Interviewer: The target is a YacL family protein from Thalassotalea.

Target sequence: MEYQFSHDTTSGNFRAKFNTEHQVFGQWLETEIGSNQANLSKVLKMLDGVAHTHQQDIKYVGHQYTLVLSNEDAIIALNASLEGEEMSENLAEQALEFDETESAMCGIDDFHQLMLAWANFLTK

Starting minibinder: SRRARQLAIYERMIEILRELEERYRNAKDEEERAELEKMIARVKRKIRIFVKLMAFFLRQEANQ

A model of the two together, with the target as the first chain:
Amino acid sequence: MEYQFSHDTTSGNFRAKFNTEHQVFGQWLETEIGSNQANLSKVLKMLDGVAHTHQQDIKYVGHQYTLVLSNEDAIIALNASLEGEEMSENLAEQALEFDETESAMCGIDDFHQLMLAWANFLTK
Amino acid sequence: SRRARQLAIYERMIEILRELEERYRNAKDEEERAELEKMIARVKRKIRIFVKLMAFFLRQEANQ
Repeated sequence: MEYQFSHDTTSGNFRAKFNTEHQVFGQWLETEIGSNQANLSKVLKMLDGVAHTHQQDIKYVGHQYTLVLSNEDAIIALNASLEGEEMSENLAEQALEFDETESAMCGIDDFHQLMLAWANFLTK
Repeated sequence: SRRARQLAIYERMIEILRELEERYRNAKDEEERAELEKMIARVKRKIRIFVKLMAFFLRQEANQ
């Protein structure tokens, strides 16, 4: 998983650009976390919780995306793609287009490093 | 049912993967082979993500 952060001074927004297969992480990070310290801290606390407990998988449900954490993986998926019946017609298109905009996964350690890197970036 | 729909989704992804693997075995040059390798890797990632998400939601239901 490769990424670059930037500050768009025209819009004032913070940007996260990822390799093709992890584009969803950038969209999630920009839209659900951004520079919001409360949301950032909540995710970091979830990561600590996963590392220190044998609790069940934890989720963070945002406006458009859901983050799912386990002891091995971090998964981000578009909320619309998680709804069963609304997805039936779009499923064949998704499978045929091989679109990376609906979900992505990385190792839990890579995700932890991403969140620390984002936090550090926001302080600069 | 939701589980029947999820199984149909999975079976379709497997079917697409097998079609791509057949094309890979019959690729005529390295450019076509390289493109098919990328497509196969993408479909395999989608299948892995799908399976992990379904396992997660099944565990959530079982713990209620």

Designer: All structures and effects on binding here are computed predictions, not measurements.

Interviewer: The first step is R5L+R59E. Binder R5 lies against target E85, and binder R59 forms a salt bridge with target D57. What happens?

Designer: Predicted affinity is far lower, and no reliable pose emerges. A glutamate facing target D57 could turn attraction into repulsion, though either swap may contribute. The starting design remains the template, the best so far, on which the next step builds.

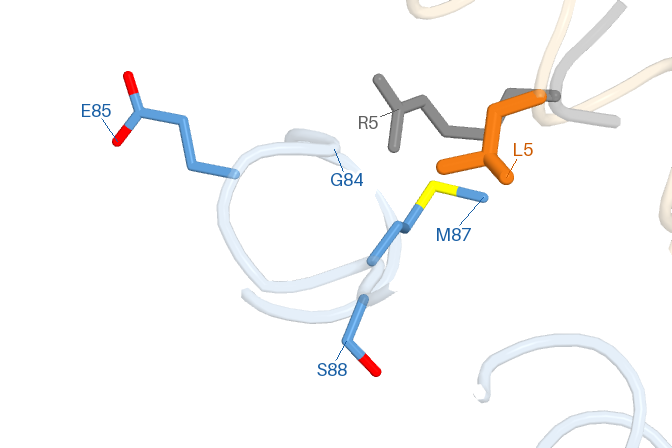
Binder swap R5L near target G84, E85 and S88, with the old side chain gray, the new one orange and target residues blue. Dashes in these pictures mark polar contacts in a single prediction; the text counts only contacts that most of the models share.

Interviewer: Next is I49L+Q60W. Binder I49 rests on target strand residues S103, A104 and M105, while binder Q60 hydrogen-bonds to the backbone of target D57.

Designer: The pair underperforms badly in silico, leaving the binder's placement uncertain. Leucine's different branching may fit the strand poorly, or tryptophan may be too bulky.

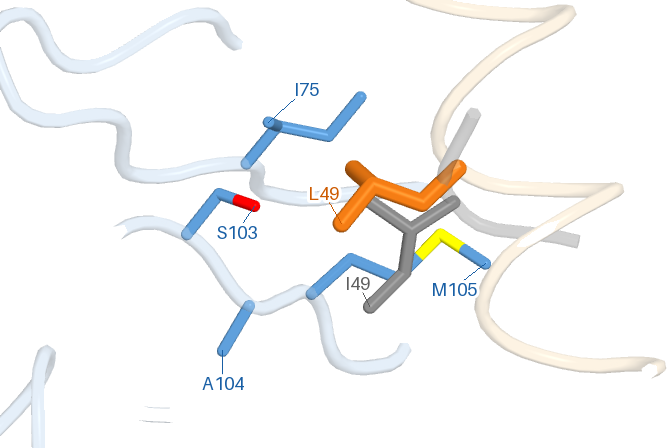
Binder swap I49L near target S103, A104 and M105.

Interviewer: What about I16F+I49V? Binder I16, in the first helix, touches target L96, and binder I49, in the second, covers that same strand.

Designer: It is predicted to bind worse. Binder F16 adds target A92, but binder V49 keeps only target M105. The pose moves, and binder L20 leaves target F98. Reduced coverage of the strand is a plausible cause, although the larger ring could also displace the binder.

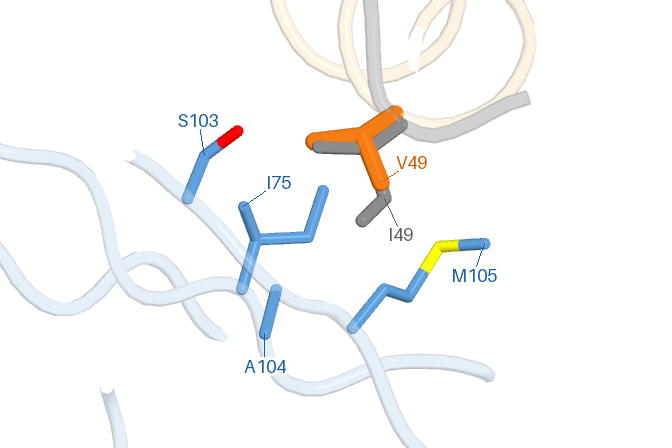
Binder swap I49V near target I75, S103, A104 and M105.

Interviewer: And L53Y alone? Binder L53, in the second helix, sits against target I75 and L82.

Designer: Predicted affinity decreases sharply, with no dependable pose. This hydrophobic patch probably lacks room for a tyrosine ring or a partner for its hydroxyl.

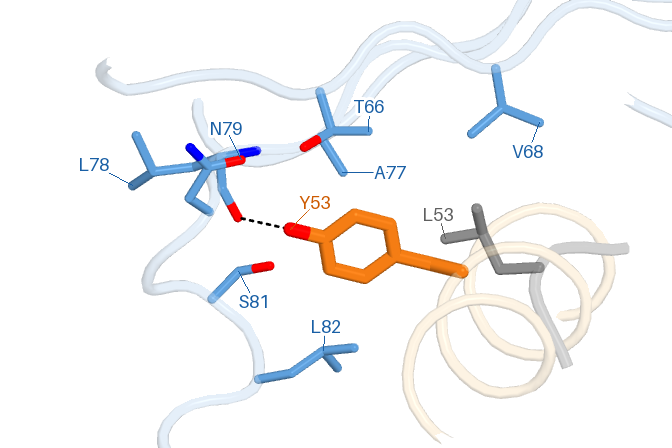
Binder swap L53Y near target V68, A77 and L82.

Interviewer: R59Y replaces the binder arginine that pairs with target D57. How does it fare?

Designer: It underperforms in silico. Binder Y59 touches and hydrogen-bonds to target Q56, but the salt bridge is gone, as is the contact between binder L20 and target F98. A neutral hydrogen bond seems a poor substitute for the charge pair.

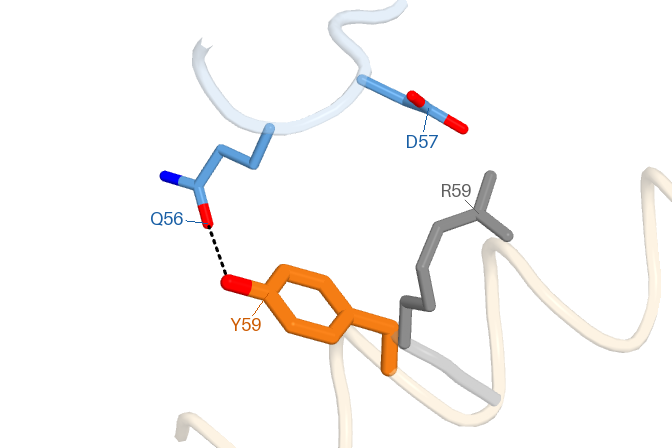
Binder swap R59Y near target Q56 and D57.

Interviewer: Now V43I+K52H. Binder V43 touches target F98. Binder K52 lies along target I75 and M105 and forms a salt bridge with target D73.

Designer: This is expected to reduce affinity greatly, and the pose is unresolved. Histidine is shorter than lysine and mostly neutral, so it may miss the acid, but crowding from the isoleucine cannot be excluded.

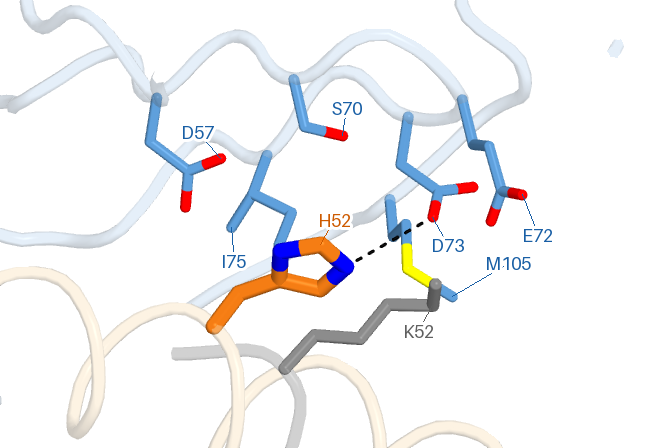
Binder swap K52H near target E72, D73, I75 and M105.

Interviewer: What does I9T+R42A do? Binder I9, in the first helix, has no consistent target contact, and binder R42, in the second, leans on target F98.

Designer: Predicted affinity is much higher, and this becomes the template. Binder T9 settles against target S88 and A92, while binder A42 only grazes target E100. Binder R5 gains a hydrogen bond to the backbone of target E85, binder K46 gains one to target Q94, and binder R12 reaches target L96, though binder R48 leaves target M105. Smaller side chains may let the helices seat better, but neither swap can claim the credit alone.

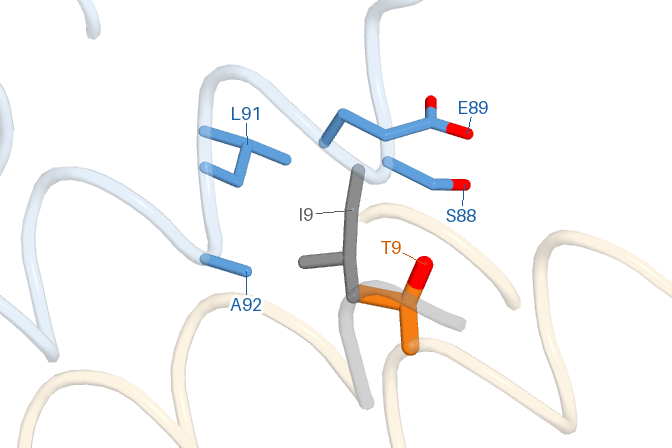
Binder swap I9T near target S88, E89, L91 and A92.

Interviewer: Then comes R12K+F56L. Binder R12 touches target L96, and binder F56 spans target D57, K59 and V68.

Designer: The variant is predicted to bind far worse. Binder K12 still meets target L96, whereas binder L56 keeps target D57 and V68 but loses target K59. That points tentatively to the missing ring.

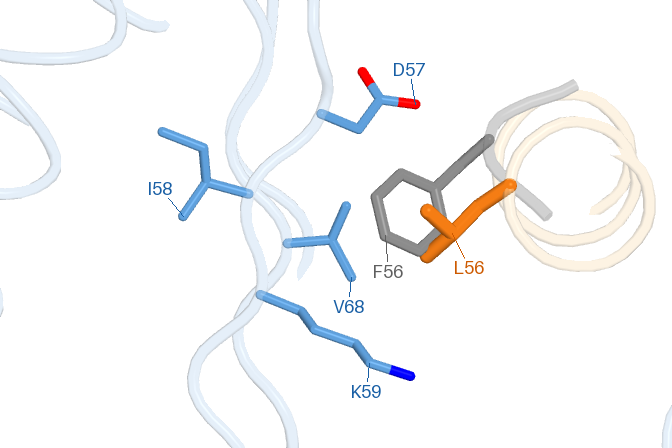
Binder swap F56L near target D57, K59 and V68.

Interviewer: How about I16M+K52Y? Binder I16 contacts target L96. In this template, binder K52 pairs with target E72 and D73 and lies over target I75 and M105.

Designer: Predicted affinity decreases. Binder M16 adds target F98, while binder R12 leaves target L96. Binder Y52 hydrogen-bonds to target D57 and touches target V68, S70, I75 and M105. These gains may not repay the lost salt bridges, although the methionine's share is unknown.

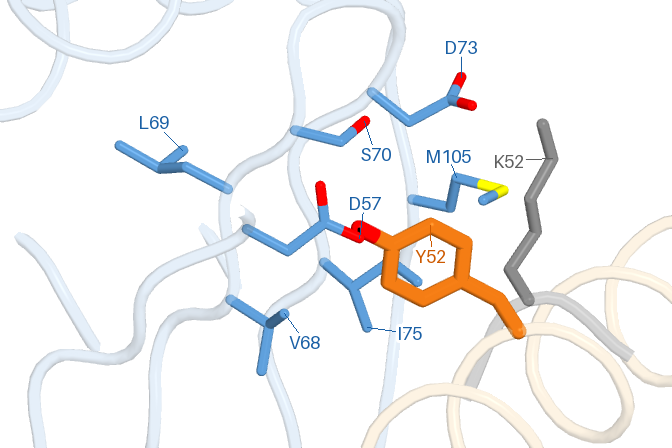
Binder swap K52Y near target D57, S70, D73 and I75.

Interviewer: Q6M changes a residue in the binder's first helix that just brushes target S88. What follows?

Designer: It is expected to reduce affinity. Binder M6 finds no lasting partner, and the pose changes. Binder R5 loses target E85 and E89, binder T9 loses target S88, and binder R2 approaches the similarly charged target K59. Those changes may outweigh some new packing elsewhere, but the contacts do not explain why the binder moves.

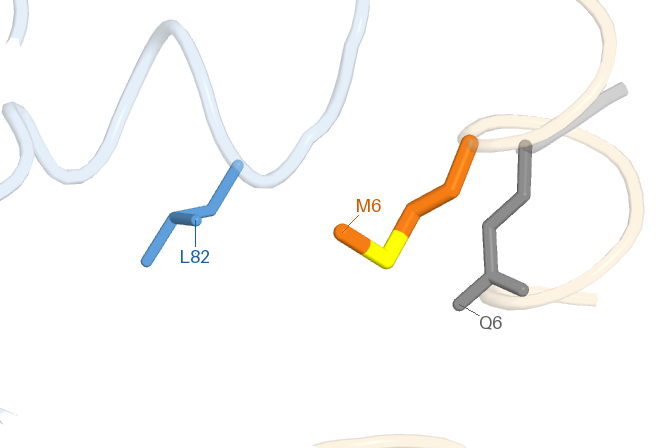
Binder swap Q6M near target L82, with the old binder laid onto the new pose.

Interviewer: Next is F56I alone, replacing the binder ring that lies across target D57, K59 and V68.

Designer: Predicted affinity is much lower. Like leucine, binder I56 keeps target D57 and V68 and misses target K59. Binder R48 regains target M105, and binder R12 loses target L96. With this swap isolated, the case is stronger that the site needs the reach of a broad, flat ring.

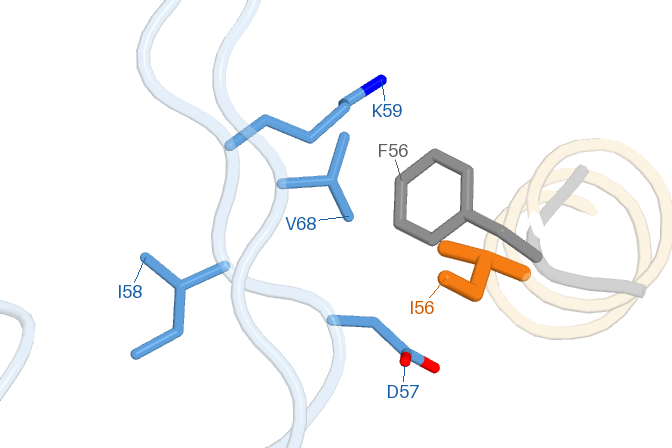
Binder swap F56I near target D57, I58, K59 and V68.

Interviewer: What of I16N+Q60E? Binder I16 rests on target L96, and binder Q60 now only skims target D57 and K59.

Designer: The pair outperforms the template in silico and replaces it. Binder E60 forms a salt bridge with target K59, and binder N16 still touches target L96. Binder R48 returns to target M105, while binder R12 and M13 lose target L96 and A95, respectively. The new charge pair is a likely explanation, though the swaps are not separated.

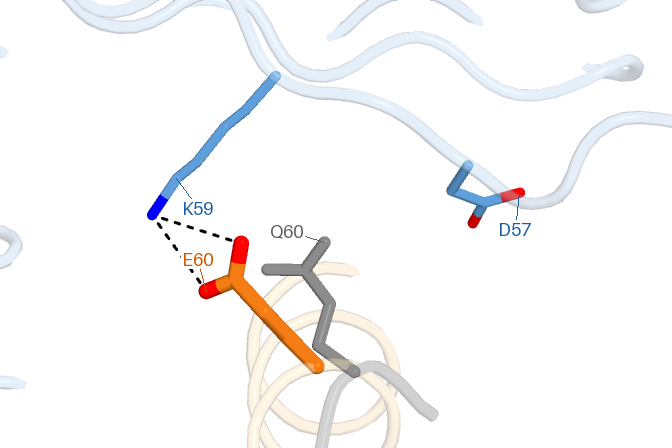
Binder swap Q60E near target D57 and K59.

Interviewer: Now M13I. Binder M13, in the first helix, sits against target A92.

Designer: It is predicted to bind much worse. Binder I13 makes no stable contact, and the binder repositions. Binder R45 and K46 gain salt bridges to target E21 and E102, but binder R5 and T9 lose their hold on target E85, E89 and S88. Flexible methionine may reach a surface that the shorter, branched isoleucine cannot.

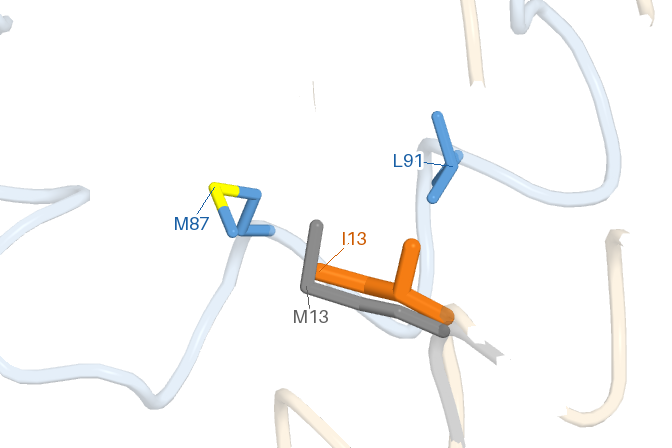
Binder swap M13I near target M87 and L91, with the old binder laid onto the new pose.

Interviewer: And K46Q+F56I? Binder K46 hydrogen-bonds to target Q94, D99 and S103 and touches target A95 and E100. Binder F56 covers target D57, I58, K59 and V68.

Designer: Predicted affinity is lower. Binder Q46 retains only target A95 and S103, and binder I56 only target D57 and V68. Binder K52, L53 and F57 also lose some packing. Since F56I alone was costly on the previous template, the glutamate need not be at fault.

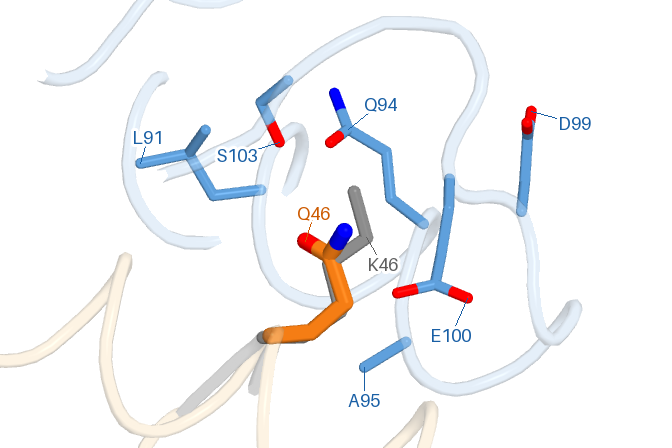
Binder swap K46Q near target Q94, A95, D99 and S103.

Interviewer: K46L changes that same binder lysine, with its hydrogen bonds to target Q94, D99 and S103. What is the result?

Designer: Predicted affinity increases, making this the template. Binder L46 gives up the hydrogen bonds and nestles among target Q94, A95, F98 and E100. Binder A42 also meets target E100, and binder M54 meets target S88. Leucine probably suits the surface around target F98 and avoids the cost of partly burying a charge.

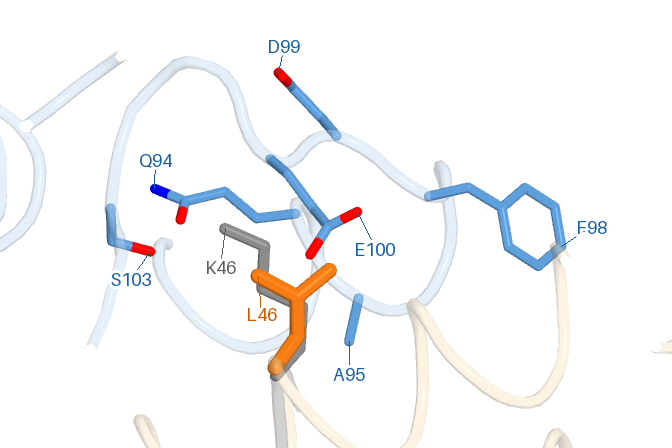
Binder swap K46L near target Q94, A95, F98 and E100.

Interviewer: Consider R45K+R59Q. Binder R45 touches target E21 and pairs with target E100, while binder R59 pairs with target D57.

Designer: It underperforms heavily in silico, with no trustworthy pose. Glutamine removes the charge facing target D57, as tyrosine did, and lysine keeps a charge but lacks arginine's reach. Either could matter.

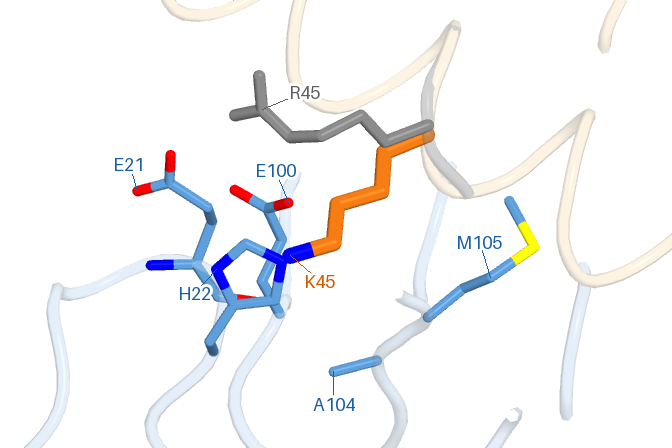
Binder swap R45K near target E21 and E100, with the variant laid onto the earlier design's pose.

Interviewer: What happens with A42Y+F56M? Binder A42 touches target E100, and binder F56 spans target D57, I58, K59 and V68.

Designer: Predicted affinity decreases steeply. Binder Y42 spreads over target A95, F98 and E100 and hydrogen-bonds to the backbone of target Q94 and D99. However, binder L20 and L46 lose target F98, the latter also loses target E100, and binder M56 misses target I58 and K59. Tyrosine may displace its neighbors, but losing the phenylalanine could be enough.

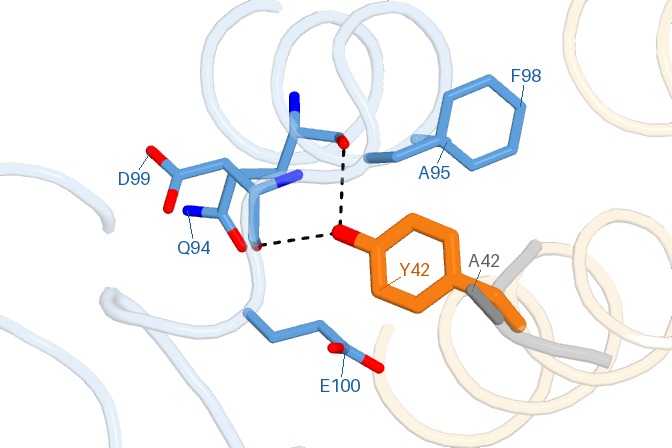
Binder swap A42Y near target Q94, F98, D99 and E100.

Interviewer: Next is R5A+R12E. Binder R5 hydrogen-bonds to the backbone of target E85 and pairs with target E89. Binder R12 has only a glancing contact with target L96.

Designer: This is expected to reduce affinity strongly, and the binder has no clear placement. Alanine cannot make those polar contacts, and both swaps make the first helix less positive beside an acidic stretch of the target, which may explain the loss.

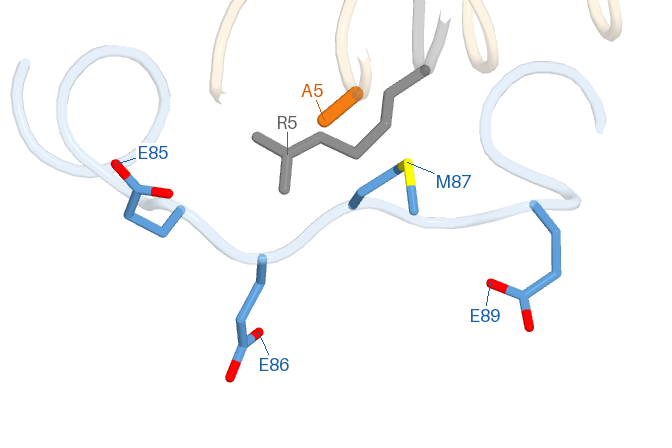
Binder swap R5A near target E85, E86 and E89.

Interviewer: And L53M+E60A? Binder L53 fits against target V68, I75 and L91, and binder E60 pairs with target K59.

Designer: Predicted affinity is far lower, with no convincing pose, so the template stays. Alanine cannot form the salt bridge, and methionine may fit the hydrophobic patch less snugly. Their separate effects are unknown.

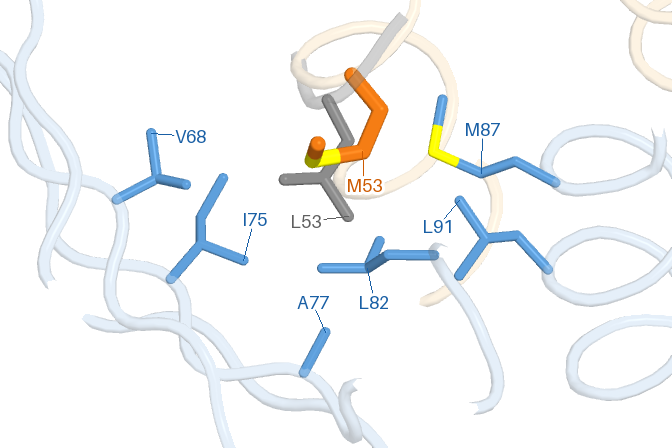
Binder swap L53M near target V68, I75 and L91, with the variant laid onto the earlier design's pose.

Interviewer: Which design is best overall?

Designer: The one carrying I9T+I16N+R42A+K46L+Q60E. It is predicted to bind far better than the start, with a confidently modelled interface.

Final sequence: SRRARQLATYERMIENLRELEERYRNAKDEEERAELEKMIAAVKRLIRIFVKLMAFFLREEANQ

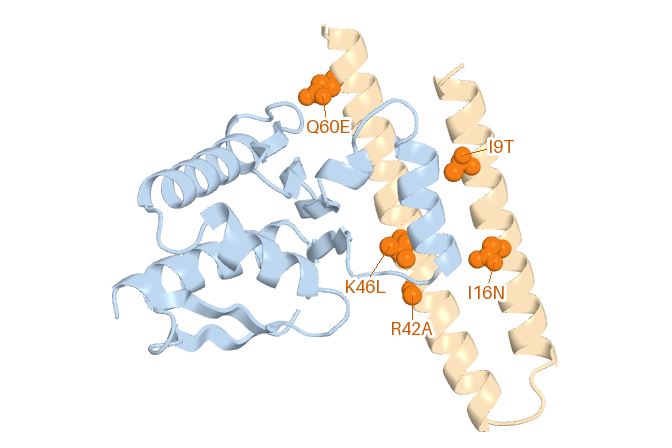
The final complex, with the target pale blue, the binder pale orange and side chains that differ from the start as orange spheres.

Interviewer: So what does this target want from a binder?

Designer: The predictions favor a closely fitted hydrophobic face on the second helix. That means a ring at binder position 56 across target D57, I58, K59 and V68, a leucine at 53 against target V68, I75 and L91, and a leucine at 46 beside target F98. Binder I49 covers target S103 to M105, though its evidence comes only from paired swaps. On the first helix, they favor the flexible binder M13 against target A92 and A95.

Around that face, they favor complementary charges: binder R5 with target E89, binder R45 with target E100, binder K52 with target E72 and D73, binder R59 with target D57, and binder E60 with target K59. Of these, only binder R59 is changed on its own. Small side chains at binder positions 9 and 42 are favored as a pair.

The predictions disfavor replacing the ring at binder position 56 with an aliphatic chain, as well as tyrosine at 53, isoleucine at 13 and methionine at 6. They also disfavor giving up the surrounding salt bridges, even when the replacement makes new contacts.